Q: The target is an HTH MarR-type domain-containing protein from Rhodobacterales, with this sequence: MSDRQLKLDDQLCFALYAATNAITRAYKPRLELIGLTYPQYLVMMTLWQHGALNIRQIGKRLKLPANGITPMLDRLEEAGFITRMRDRRDRRIVNIELTPRGAELEQQAANIQLAVVCETQMQEGALNSLRSELQALTEKLETEGETTD

The starting minibinder is: SKTAIEEWKEEGNGYYQMQMEIHSNFIALMLEDGKTFEEIEKVTGFSEKEIKEFIEYYEEEQKKAQ

Predicted starting complex, target first:
């Protein structure tokens, strides 16, 4: 039997939670200056990176259900950052595209990302290694239970 | 000014519920660990009002799990 004491401050899951809060908190006041909430910033990032996407593709990439995406899209469209168009081949599909204002916002968001990275006071190599280790952890856990078939 | 929880409600019910579940569980763990509200505020960045809302959510969810 293990006699070791479990301490919350030693747990990886708690460290990840605390780090996520700290990073998100660093983004919030900066993103407000350009009219975005943090989740809206994530939606915009998928569009800056991939171009036009439909609602299902955005939800899948962000791991969010459709009822969490549609209100965000409403607000982004009201702000003039995106437009919606029904697909001509399948009218059930709504394609999401950046407006010129939404596309131009990427540079301001990139400057914000740089400022947050600088605030970490971590070297670029250390940040890259940390990101790679977290990605490897996620991949390992997501492939758990694969069959040999 | 709006609290984080009020902003999440405006982002949509699915997003709101995801955030409430994550934060309420960890805040409950921090309380069980003996952390004060001040220590929880430092780790999370949430106000005392928001922390109390997470605690209420956690307690309601525990009742549903019965």
């Amino acid at each position: 039997m293990s006699d070791r004491q479990l301490k919350l401050d030693d747990q990886l899951c708690f460290a990840l939670y605390a780090a996520t809060n700290a990073i998100t908190r660093a983004y919030k006041p900066r993103l407000e200056l350009i009219g975005l909430t943090y989740p809206q910033y994530l939606v915009m990032m998928t569009l800056w990176q991939h171009g036009a996407l439909n609602i299902r593709q955005i939800g899948k990439r962000l791991k969010l259900p459709a009822n969490g995406i549609t209100p965000m899209l409403d607000r982004l469209e009201e702000a003039g950052f995106i437009t919606r168009m029904r697909d001509r081949r399948d009218r059930r599909i709504v394609n999401i595209e950046l407006t010129p204002r939404g596309a131009e916002l990427e540079q301001q968001a990139a400057n914000i990302q740089l400022a947050v990275v600088c605030e970490t006071q971590m070297q670029e190599g250390a940040l890259n290694s940390l990101r790679s280790e977290l990605q490897a952890l996620t991949e390992k856990l997501e492939t758990e239970g694969e069959t040999t078939d | 000014s709006k609290t984080a929880i009020e902003e999440w409600k405006e982002e949509g019910n699915g997003y709101y519920q995801m955030q409430m579940e994550i934060h309420s569980n960890f805040i409950a763990l921090m309380l069980e660990d003996g952390k004060t509200f001040e220590e929880i505020e430092k780790v999370t960045g949430f106000s005392e009002k928001e922390i109390k809302e997470f605690i209420e959510y956690y307690e309601e969810e525990q009742k549903k799990a019965q």

Where do they meet?

A: On a mostly helical target surface. The binder's second and third helices cover target F14 and Y17, while its first reaches target T37, P39 and Q40. All structures and binding effects here are computed estimates that only experiments could confirm. Each candidate is compared with the parent sequence, the best design so far, and edits always refer to the binder.

Q: Binder E38, in the third helix, makes no lasting target contact. How would E38K change engagement?

A: Predicted engagement is about the same, so the parent stays. Lysine finds no partner either, though binder E10 loses a backbone hydrogen bond with target R75.

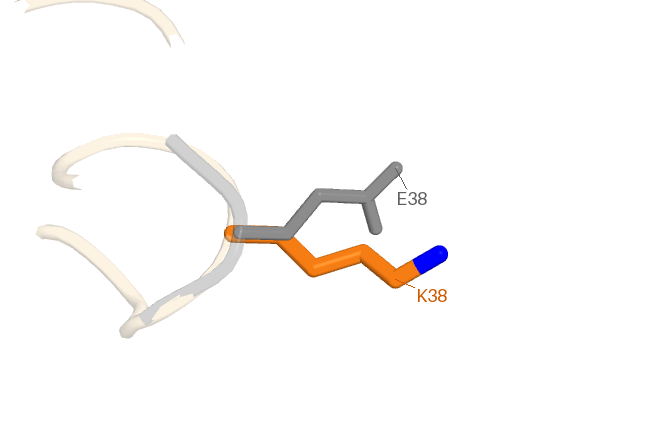
E38K, with the old side chain gray and the new one orange; target residues, blue in these close-ups, are too distant to appear. Dashes in these pictures mark polar contacts in a single prediction; the description keeps to bonds found in a majority of the models.

Q: Binder H23 hydrogen-bonds to and rests on target Y17, A28 is free of the target, and V43 sits against target F14 and A18. Good or bad for binding: H23S, A28E and V43I?

A: Very bad, by prediction, and no reliable binding arrangement emerges. Serine may be too short for Y17, or isoleucine may crowd its site, but the effects cannot be separated.

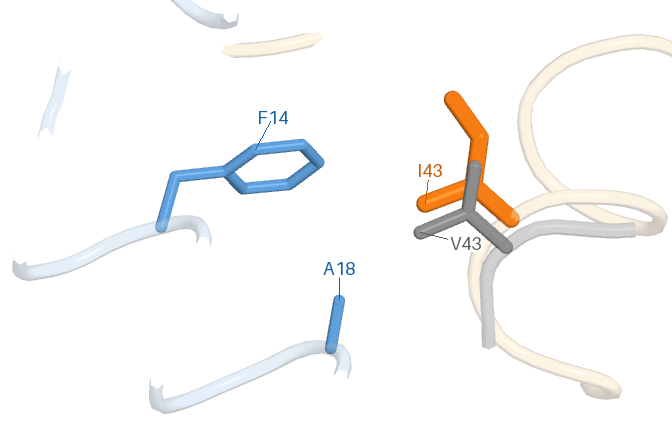
V43I beside target F14 and A18.

Q: Imagine E11W, I22W and V43N together. Binder E11 hydrogen-bonds to target T37 and Q40 and touches P39, I22 lies on target Y17, and V43 on target F14 and A18. How would affinity compare?

A: Predicted affinity is lower, and the binder's placement is uncertain. Two bulky rings and a polar amide in a nonpolar spot are all possible causes.

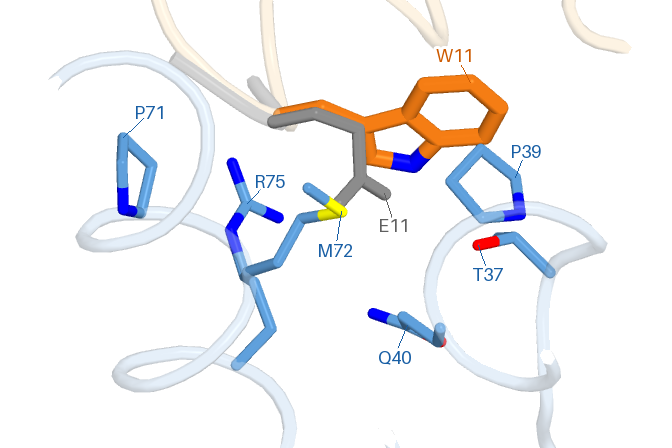
E11W among target T37, P39, Q40, P71, M72 and R75.

Q: How would I22L alone, where the second helix touches target Y17, change engagement?

A: It leaves modelled engagement roughly unchanged and is not kept. Leucine also rests on Y17, so the ring seems to accept either branching pattern.

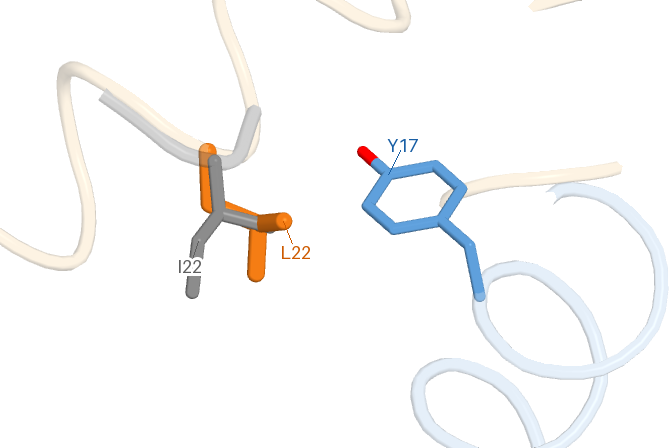
I22L beside target Y17.

Q: Binder F26, also in the second helix, nestles against target C13, F14 and Y17. Is F26L good or bad?

A: The prediction is very bad, with no dependable docking. Leucine is still hydrophobic, but probably lacks the reach and flat face to cover this aromatic patch.

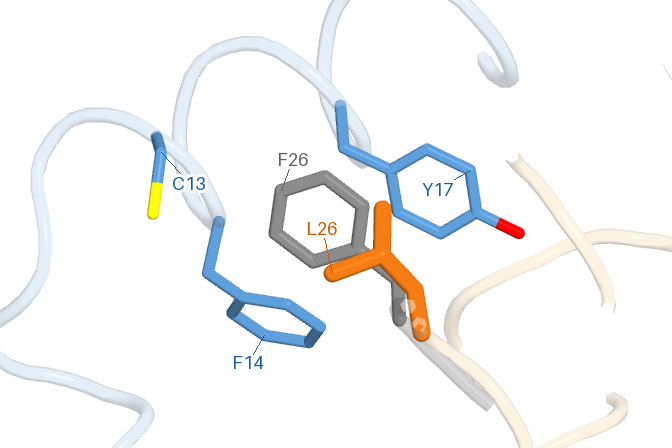
F26L with target C13, F14 and Y17.

Q: Binder E10 has a backbone hydrogen bond with target R75, while E11 bonds to target T37 and Q40, and H23 to target Y17. How would affinity compare with E10A, E11D and H23L?

A: Expected affinity is far lower, and the complex is poorly defined. Aspartate keeps the charge but may fall short of its partners, and leucine's side chain cannot hydrogen-bond to Y17. Either could contribute.

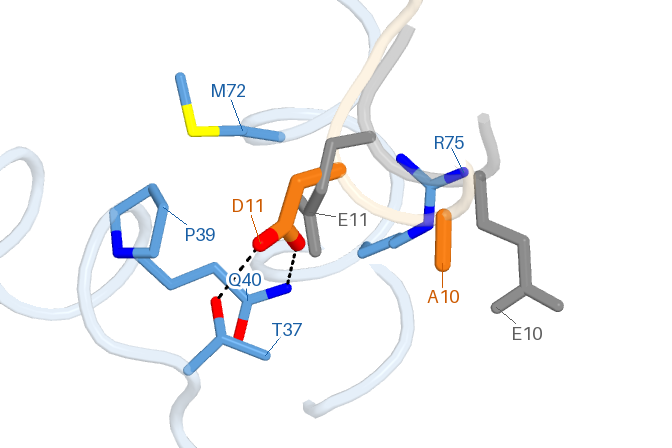
E11D and E10A near target T37, P39, Q40, M72 and R75.

Q: Besides E11 at target T37 and Q40, binder G14 grazes target N67, and K42 grazes target R25. What would E11K, G14S and K42F do to engagement?

A: They greatly weaken predicted engagement, leaving no trustworthy arrangement. Lysine cannot accept hydrogen bonds as glutamate does, and serine adds bulk near the target, though no edit is tested alone.

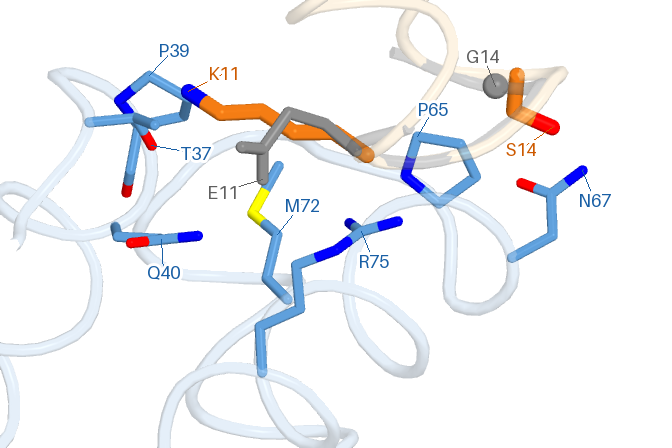
E11K and G14S, laid onto the parent's pose, near target T37, P39, Q40, P65, N67, M72 and R75.

Q: Binder K9, in the first helix, has no persistent target partner. Good or bad: K9R?

A: Neither, as modelled, and the parent stays. Arginine preserves the charge and likewise makes no lasting contact.

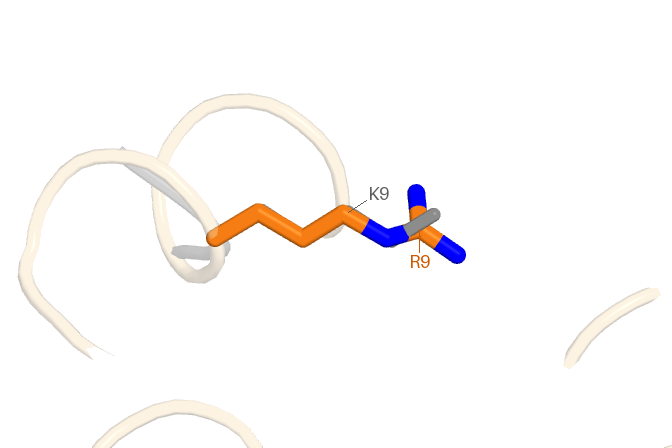
K9R, with no target residue near enough to show.

Q: Imagine F26Y, M30F and T44S. Binder F26 covers target C13, F14 and Y17, M30 touches target F14, and T44 touches target Y17 and has a backbone hydrogen bond with target R25. How would affinity compare?

A: Computed affinity is much lower, with no clear placement. Enlarging two neighbors on one helix face may crowd F14, while serine removes a methyl group near Y17. No single edit can be blamed.

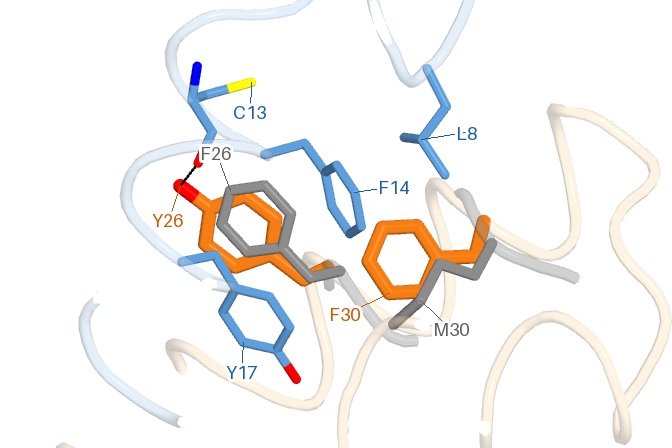
F26Y and M30F with target L8, C13, F14 and Y17.

Q: How would V43A alone, where the third helix meets target F14 and A18, change engagement?

A: It weakens predicted engagement and leaves the docking uncertain. Valine's two methyl groups probably fill a space that alanine cannot.

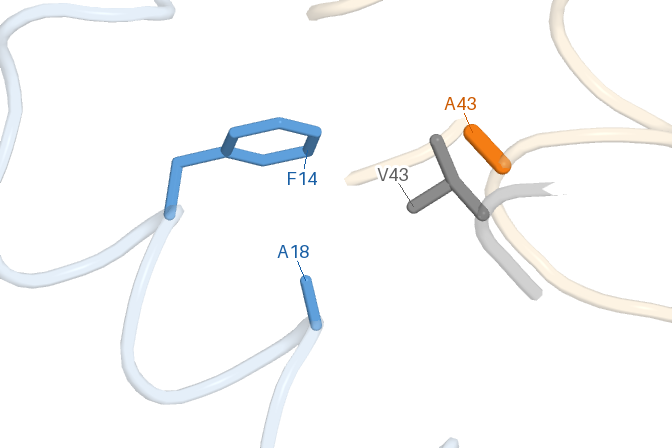
V43A beside target F14 and A18.

Q: Binder I22 lies against target Y17. Good or bad: I22R?

A: Good, by prediction, and this becomes the parent sequence. Arginine still rests on Y17, while binder T44 loses touch with that ring. Arginine may preserve the packing and add a cation–aromatic attraction, but the contacts do not establish why it helps.

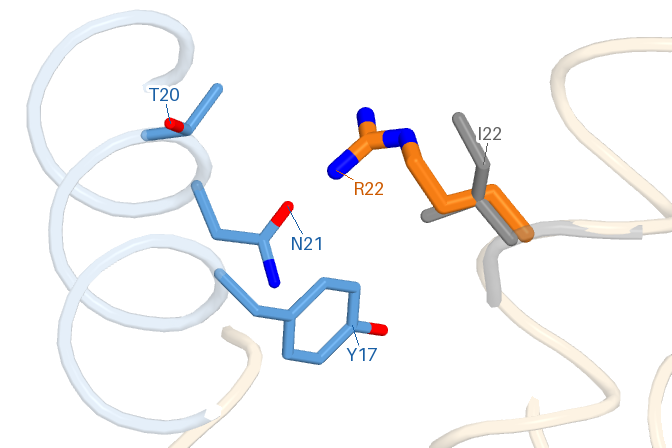
I22R with target Y17, T20 and N21.

Q: Imagine N25Q, F26Y and E38K on that parent. Of these, only F26 steadily touches the target, at C13, F14 and Y17. How would affinity compare?

A: Predicted affinity is higher, and all three carry forward. Binder Y26 lies on target F14 and Y17, while Q25 and K38 stay free. Binder M18 gains target P65, and E10 loses its bond with target R75. Credit is unclear, but tyrosine fits here, suggesting that its earlier setback depended on the surrounding sequence.

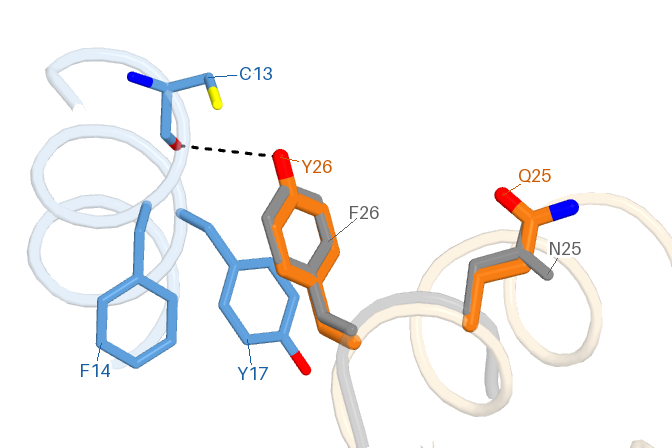
F26Y and N25Q near target C13, F14 and Y17.

Q: Binder D33 touches target L8 near the similarly charged target D9. Binder K42 and F46 only brush target R25 and Y17, respectively. How would D33Q, K42E and F46L change engagement?

A: They strengthen modelled engagement and join the parent. Binder Q33 touches L8 and hydrogen-bonds to its backbone, E42 makes a backbone hydrogen bond with R25, and L46 has no lasting contact. Binder M30 gains target L8, and V43 gains target Y17 plus a backbone hydrogen bond with target N21. Removing like charges near D9 and R25 may help, though the edits share the credit.

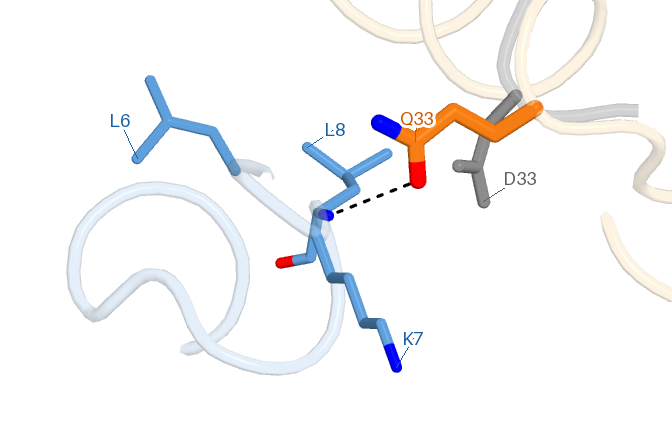
D33Q beside target L6, K7 and L8.

Q: Binder A28 in the second helix, T36 in a loop and E50 in the fourth helix all lack steady target contacts. Good or bad: A28P, T36S and E50D?

A: Good, in the predictions, so all are kept. None gains a partner, and binder K35 stops touching target F14. The contacts do not explain this gain, and proline usually strains a helix.

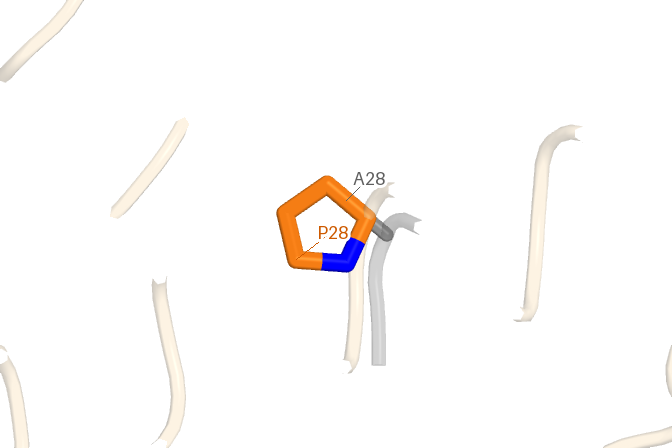
A28P, with no target residue close enough to draw.

Q: In this parent, E11 bonds to target T37 and Q40, R22 rests on target Y17 and bonds to target N21, and L29 touches target L8. How would affinity compare with E11L, R22Y and L29I?

A: Expected affinity is far lower, so the parent stays. Binder L11 touches target P39 and Q40 without hydrogen bonds, and K35 loses its salt bridge to target D9. Binder Y22 touches and bonds to both Y17 and N21, and I29 retains L8. The lost polar links are plausible causes, though unproven.

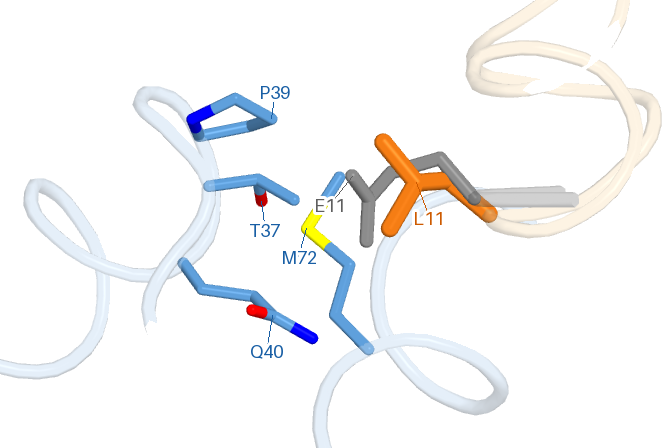
E11L with target T37, P39, Q40 and M72.

Q: Binder Y15 lies on target P39 and M72, K35 pairs with target D9, and V43 touches target F14, Y17 and A18. How would Y15F, K35G and V43I change engagement?

A: They sharply weaken predicted engagement and are dropped. Binder F15 keeps both partners, but G35 forfeits the salt bridge, and I43 loses A18 while keeping its other contacts. The missing charge pair or a poorer fit at 43 could be responsible.

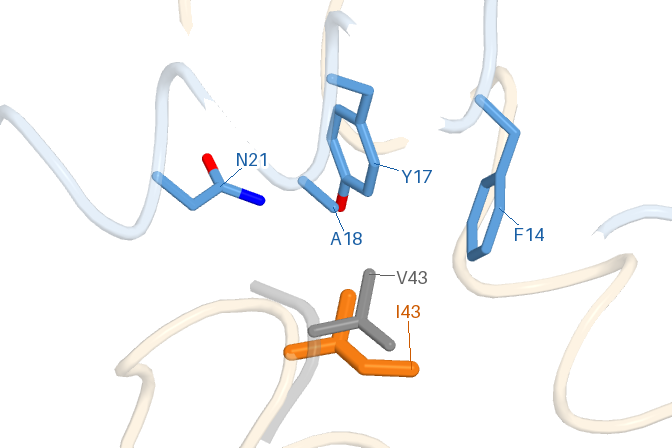
V43I with target F14, Y17, A18 and N21.

Q: Which design comes out best overall?

A: The one carrying I22R, N25Q, F26Y, A28P, D33Q, T36S, E38K, K42E, F46L and E50D. It is predicted to bind far better than the start, with a confidently modelled interface.

Its sequence is: SKTAIEEWKEEGNGYYQMQMERHSQYIPLMLEQGKSFKEIEEVTGLSEKDIKEFIEYYEEEQKKAQ

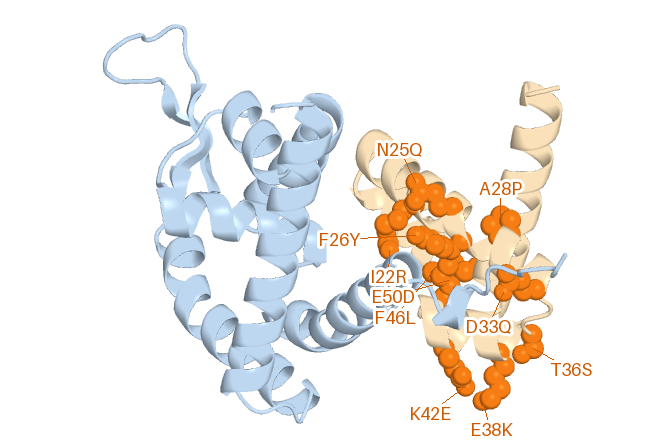
The final complex, with the target pale blue, the binder pale orange and side chains that differ from the start as orange spheres.

Q: What does this target want from a binder?

A: The predictions favor close coverage of target F14 and Y17, with an aromatic ring at binder 26, valine at 43 and arginine at 22. Single edits support these choices most directly. Binder H23, M30 and T44 complete that patch, L29 and Q33 meet target L8, and Y15 and M18 cover target P39, M72 and L64.

Around this core, they favor polar partners: binder E11 for target T37 and Q40, K35 for target D9, and E7 for target K28. Evidence for E11 and K35 comes from combined edits, and E7 is never varied. The predictions argue against leucine at 26 or alanine at 43 and, less certainly, against replacing E11 or H23, removing the K35 salt bridge, or placing like charges near target D9 and R25.